User: The target is a green plant D-aminoacyl-tRNA deacylase, an enzyme that removes D-amino acids from tRNA, and the design is a 70-residue minibinder.

Target: MRAVVQRVLSASVEVEGRVVSAIGPGLLVLVGVHEADTDADADYICRKVLNMRLFPNEKTEKAWDQSVLQRKFEVLLVSQFTLYGILKGNKPDFHVAMPPAKAKPFYASLVEKFQKSYSADAVKDGIFGAMMKVSLVNDGPVTMQVDSSSLQNPAQSSNGDVGSVGDNEAQVPKETS

Starting binder: EEIYLDGYVPYFQNLVEKNPEKAEKELKEFFESNGYEIDEKELEKILKLAKEGKLIELIVRKGKLYIYYQ

Computed backbone of the complex, before any changes:
């Protein structure tokens, strides 16, 4: 699973000339789902996106100090299979992207995971399968890439020898909005 | 009410050139996963348009499939 994370002053999704979702300050998150992705990949991406420290401290202004959770900002998730585009010459190929019939329910569960881990009101999405016009005002700019392929053997760490791994580190403290 | 599949038009245009049998299977599954029972004539028309690079939009409105092409 891949995410492209952009720090924004605002972002929105339009479908057929209508704004279907919008956020103020926060993160625009483009998510590509791989054909081999599992719930472990979704857990990793959700945890990394919600906890990455891309914001200055609200009081001290210390750079790179606070997460989207800590700032109580918004998240706009957008499904983007083209993150798994492979160029064969100048033509893209998408054969490693999860097929759309499977990807739709998988992506819906990822959105739910973000909402349960943070806030149903602060986490918004687009329309899966639609041609979306995505608008943003990048804050910086700041762009981060996250790839769950670092999870080669997540189950091996669940034996409880290392407390943080064995106690399901995907848990993120929630702040109510 | 509206089911949008047009974001995947580029995906199927690419797939139908490389593996037409897989494209047919996945396109059918994608419609069905959205609650639309696509018939063989509709499926054949979409795949032909995708292979020709003429397919623009695929939308289901109130249970009716709309196919836009050039």
């Amino acid at each position: 699973m891949r995410a492209v994370v952009q720090r924004v002053l605002s972002a929105s999704v339009e479908v057929e000339g209508r704004v279907v979702s919008a956020i103020g300050p926060g993160l625009l998150v483009l998510v590509g789902v791989h054909e081999a992705d599992t719930d472990a990949d979704a857990d990793y991406i959700c945890r990394k996106v919600l906890n990455m420290r891309l914001f200055p401290n609200e009081k001290t202004e210390k750079a790179w100090d606070q997460s989207v959770l800590q700032r109580k900002f918004e998240v706009l998730l957008v499904s983007q299979f083209t993150l798994y585009g492979i160029l064969k010459g100048n033509k893209p190929d998408f054969h490693v992207a999860m097929p759309p019939a499977k990807a739709k329910p998988f992506y819906a569960s990822l959105v739910e995971k973000f909402q349960k881990s943070y806030s149903a009101d602060a986490v918004k999405d687009g329309i899966f399968g639609a041609m979306m016009k995505v608008s943003l005002v990048n804050d910086g700019p700041v762009t981060m890439q996250v790839d769950s392929s670092s999870l080669q053997n997540p189950a091996q760490s669940s034996n409880g020898d290392v407390g943080s791994v064995g106690d399901n580190e995907a848990q993120v403290p929630k702040e109510t909005s | 009410e509206e089911i949008y599949l047009d974001g995947y038009v580029p995906y199927f245009q690419n797939l139908v050139e490389k593996n037409p049998e897989k494209a047919e299977k996945e396109l059918k599954e994608f419609f069905e996963s959205n609650g639309y029972e696509i018939d063989e004539k509709e499926l054949e028309k979409i795949l032909k348009l995708a292979k020709e690079g003429k397919l623009i939009e695929l939308i289901v409105r109130k249970g009716k499939l709309y196919i836009y092409y050039q």

What does the site look like?

Model: It spans the target's helical F81, P100, A101 and K104, strand residues V15 and D93, and loops carrying E16, Q80, F94, H95, P99 and I127 through M131. All structures and effects here are computed predictions, not measurements.

User: Each step edits the current lead, initially the starting binder. Is S33R worth synthesizing for tighter binding?

Model: No, it probably binds far worse. S33, in the binder's second helix, rests against target A101, and with arginine no reliable pose emerges. A long, positive side chain may fit poorly so near target K104.

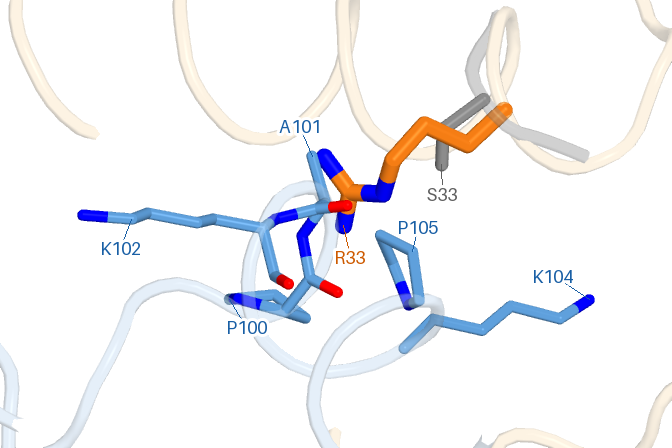
S33R overlaid on the earlier pose near target A101 and K104, with the old side chain gray, the new one orange and target residues blue. Only one of the repeated predictions is pictured each time, with dashes for its possible hydrogen bonds; some don't hold up in repeat predictions, and the text doesn't count them.

User: Is binding with F30G stronger or weaker?

Model: Weaker, by prediction. This second-helix ring covers target P100 and F128, whereas glycine only grazes A101. Binder N14 gains a hydrogen bond to target F94's backbone, but binder Y11 loses its packing there. The missing hydrophobic bulk is the likely cost.

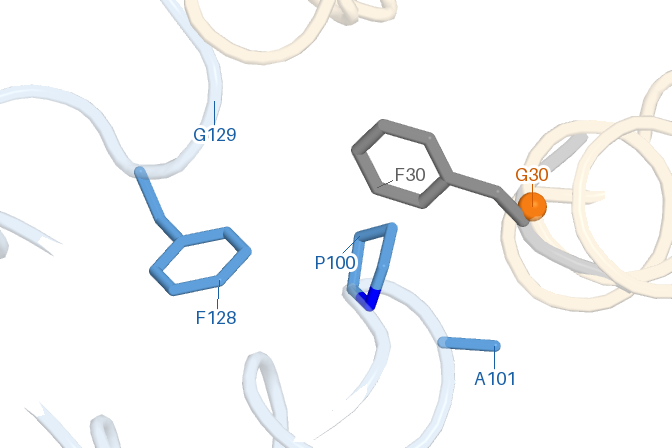
F30G beside target P100, A101 and F128.

User: Any binding benefit from E29W+N34W?

Model: None; the pair is a large predicted liability. In the second helix, E29 just brushes target A101, while N34 packs against and hydrogen-bonds to target K104. The variant cannot be placed confidently. Two bulky rings may crowd this edge, but neither can be blamed individually.

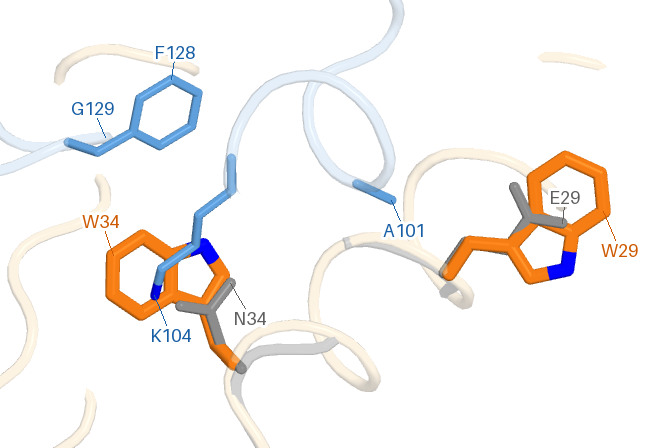
E29W+N34W overlaid on the earlier pose near target A101 and K104.

User: Does Y11L raise, lower or preserve binding?

Model: It lowers predicted binding sharply. From the first helix, tyrosine reaches target F81, F94 and P100, while leucine keeps only F81. Spanning this hydrophobic patch seems to take a long, flat ring.

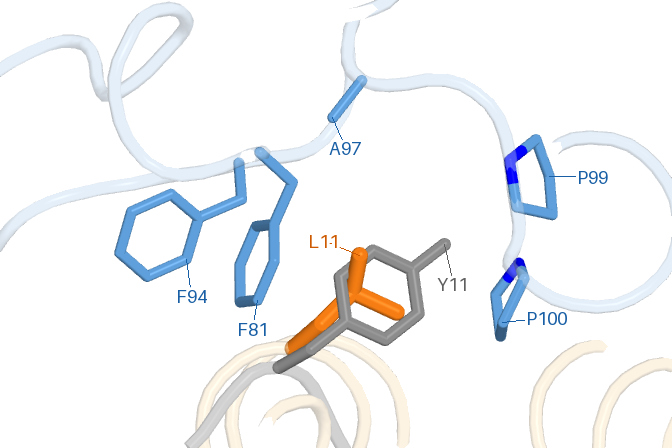
Y11L among target F81, F94 and P100.

User: Would E26F compromise the binder's hold?

Model: Yes, the modelled hold weakens. Glutamate and phenylalanine both lie against target P99 from the second helix, so the contacts don't explain the loss.

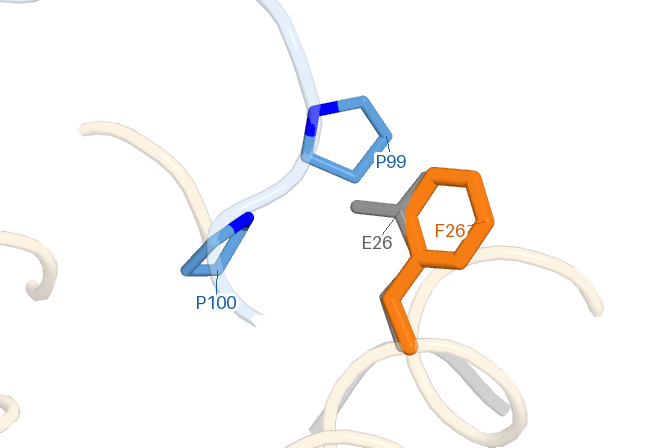
E26F next to target P99 and P100.

User: E26K: keep or toss?

Model: Toss; predicted binding worsens. Lysine also retains target P99, though binder Y11 slips off target F94. Both replacements remove a negative charge, which may matter even though E26 shows no salt bridge to the target.

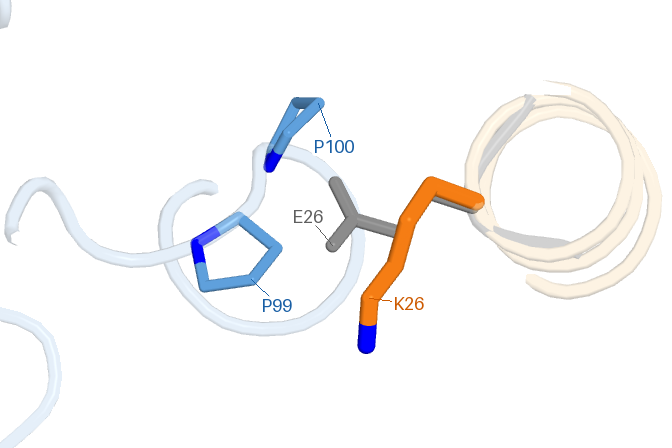
E26K next to target P99 and P100.

User: Is N14W worth making?

Model: Likely yes: predicted binding improves, and it becomes the current lead. In the first helix, asparagine hydrogen-bonds to target P92's backbone and touches F94. Tryptophan instead hydrogen-bonds to D93 and lies across D93, F94 and H95. Its broad ring probably buries more surface while still offering an NH donor.

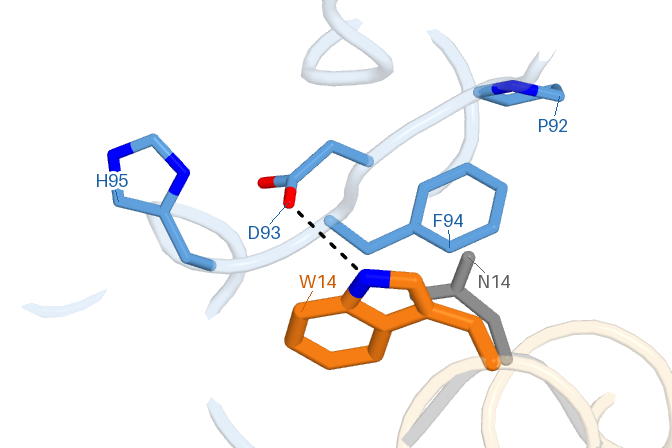
N14W against target P92, D93, F94 and H95.

User: Stronger or weaker with N34E?

Model: Neither; the predictions are about equal, so the current lead stays. Glutamate still packs against target K104 and exchanges the hydrogen bond for a salt bridge. With water competing for both charges, that may be an even trade.

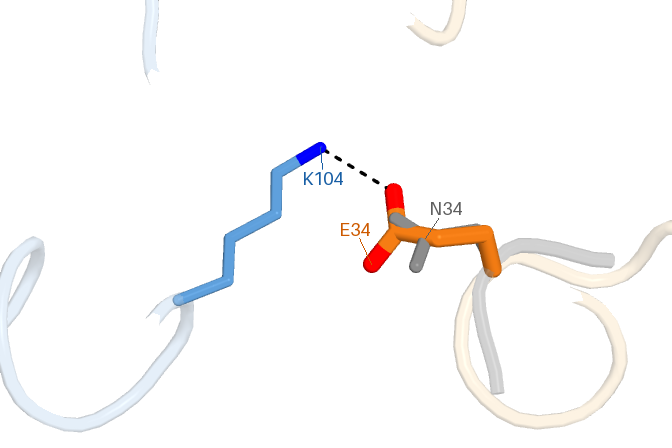
N34E facing target K104.

User: Does R61V bring any benefit?

Model: No, it is a predicted liability. Arginine, on the binder's first strand, forms a salt bridge with target E16, while valine makes no lasting contact. Binder Y4 loses its hydrogen bond to E16, and binder L5 leaves target P100. The binder's D6 and E57 now sit near E16, suggesting that arginine also offsets repulsion between acids.

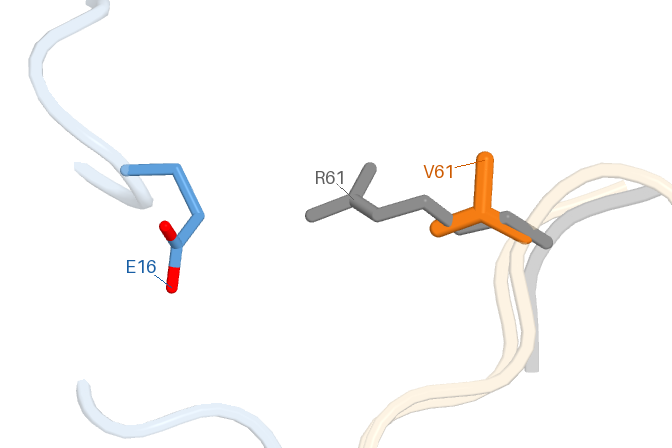
R61V opposite target E16.

User: Does Y4D raise, lower or preserve binding?

Model: It lowers it greatly in the prediction. This loop tyrosine covers target V15, E16, I127, G129 and A130 and hydrogen-bonds to E16. Aspartate keeps only the A130 packing and puts a like charge beside E16. Binder L5 and D6 lose contacts too, so lost surface and repulsion plausibly unsettle the loop.

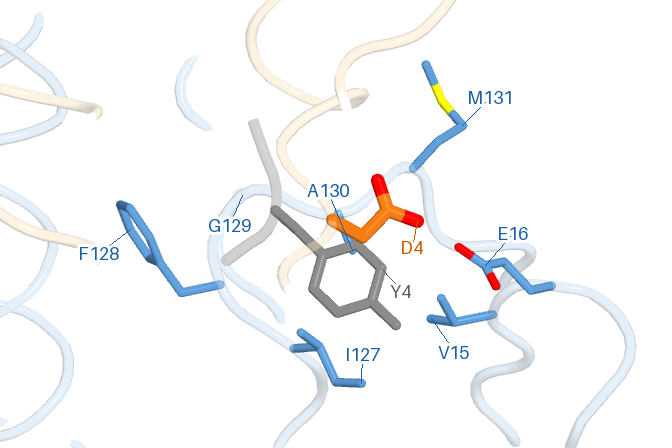
Y4D near target V15, E16, I127 and A130.

User: Would G7Y+Y8I compromise the hold?

Model: Yes, severely, as modelled. In the same loop, G7 forms a backbone hydrogen bond with target G129, and Y8 nestles among target F81, P100, F128 and G129. The variant has no dependable pose. Crowding at position 7 or losing the ring at 8 could each be responsible.

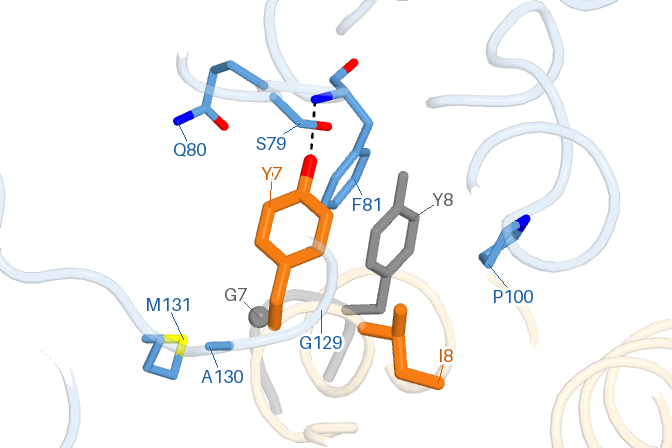
G7Y+Y8I overlaid on the earlier pose near target F81, P100 and G129.

User: Keep or toss K18R?

Model: Either; predicted binding is about the same, and the current lead keeps lysine. This first-helix residue forms a salt bridge with target D93, which arginine hardly reaches. That bridge apparently contributes little.

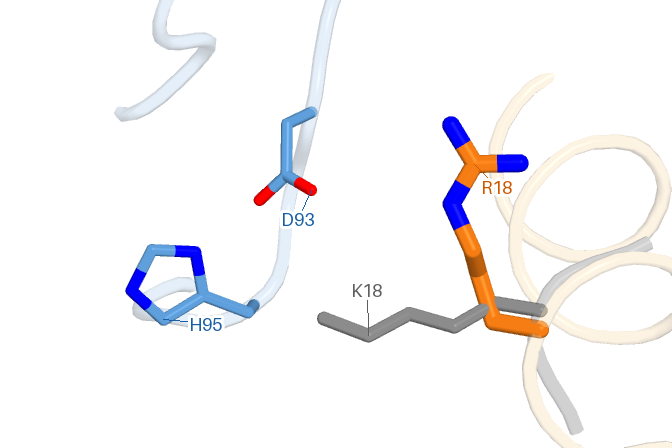
K18R near target D93 and H95.

User: Is Y8N worth synthesizing?

Model: No, expect far weaker binding. Asparagine retains target P100 but gives up F81, F128 and G129, and binder L5 comes away from P100. A small polar group seems a poor substitute for a ring between the target's phenylalanines.

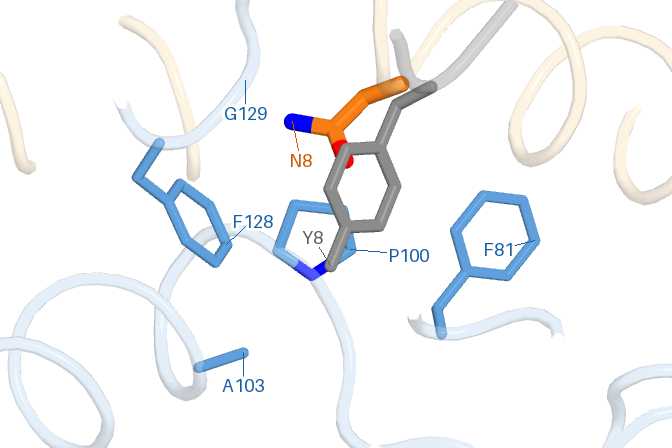
Y8N among target F81, P100 and F128.

User: Is W14Q+N34D stronger or weaker?

Model: Much weaker, by prediction, with no trustworthy pose. The edits remove the ring lying on target D93, F94 and H95 and alter the partner of target K104. Losing tryptophan may contribute, but asparagine at 14 still allowed a pose, so N34D or the combination could matter too.

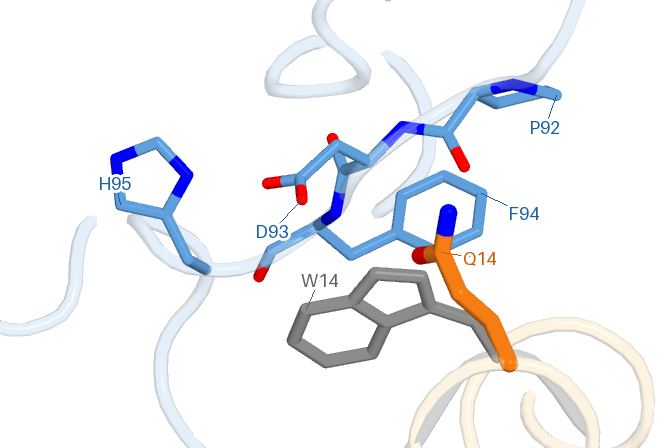
W14Q overlaid on the earlier pose beside target D93, F94 and H95.

User: Any benefit from G7K+N34E?

Model: Yes, a predicted benefit, and both edits join the current lead. K7 preserves the backbone bond to target G129, packs against F81 and G129, and hydrogen-bonds to Q80. E34 pairs with target K104. The gain comes despite binder D6 losing its contacts with target A130 and M131, and binder Y8 leaving G129. Since N34E alone changes little, lysine probably drives it, its slender chain covering hydrophobic surface while its amine finds a polar partner.

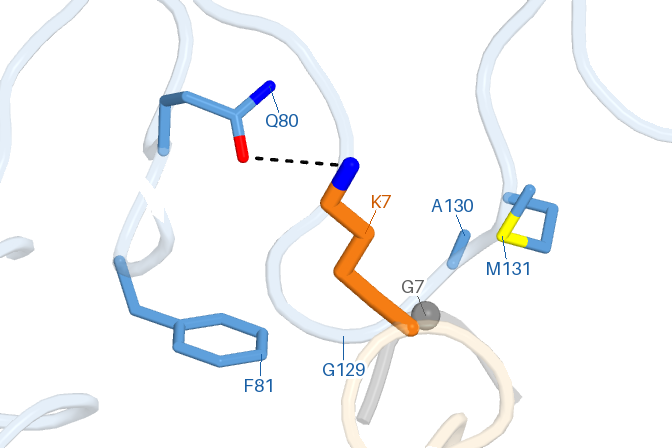
G7K beside target Q80, F81 and G129.

User: Does D6S raise, lower or preserve binding?

Model: It raises predicted binding and is carried forward. Both loop residues make the same backbone hydrogen bond to target G129, so the contacts don't show why. Removing an acid from the vicinity of target E16 might help.

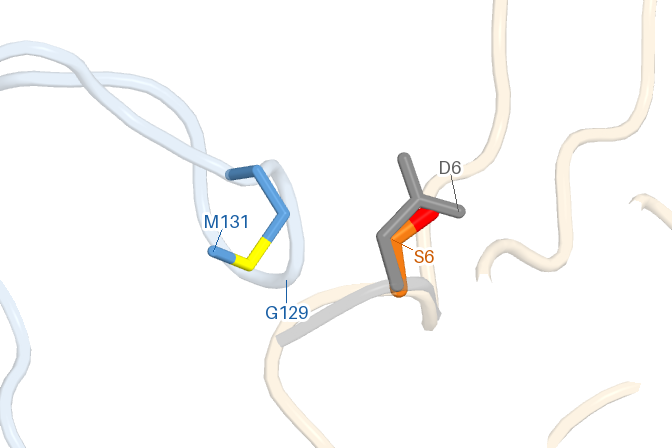
D6S near target G129 and M131.

User: Which design is best overall?

Model: The one carrying D6S+G7K+N14W+N34E. It is predicted to bind far better than the start, with a confidently modelled interface.

Final binder: EEIYLSKYVPYFQWLVEKNPEKAEKELKEFFESEGYEIDEKELEKILKLAKEGKLIELIVRKGKLYIYYQ

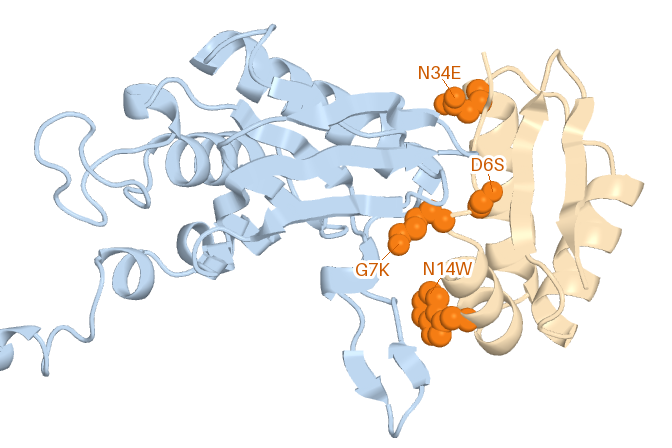
The final complex, with the target pale blue, the binder pale orange and the side chains that differ from the start as orange spheres.

User: What does this target want from a binder?

Model: The predictions favor aromatic rings at binder positions 8, 11 and 30, covering the target's hydrophobic patch of F81, F94, P100 and F128. They also favor tyrosine at 4, against target V15, E16 and I127, and tryptophan at 14, across target D93 through H95.

Binder residues 6 and 7 hold target G129 through their backbones, with serine preferred at 6 and, probably, lysine at 7 to reach target Q80. Arginine at 61 suits target E16, and glutamate at 26 fares better than either alternative. There is latitude at 18, for lysine or arginine, and at 34, for asparagine or glutamate.

The predictions argue against shrinking the interface rings, leaving acids uncompensated near target E16, and placing arginine at 33 or paired tryptophans at 29 and 34, along the target's A101 and K104 edge.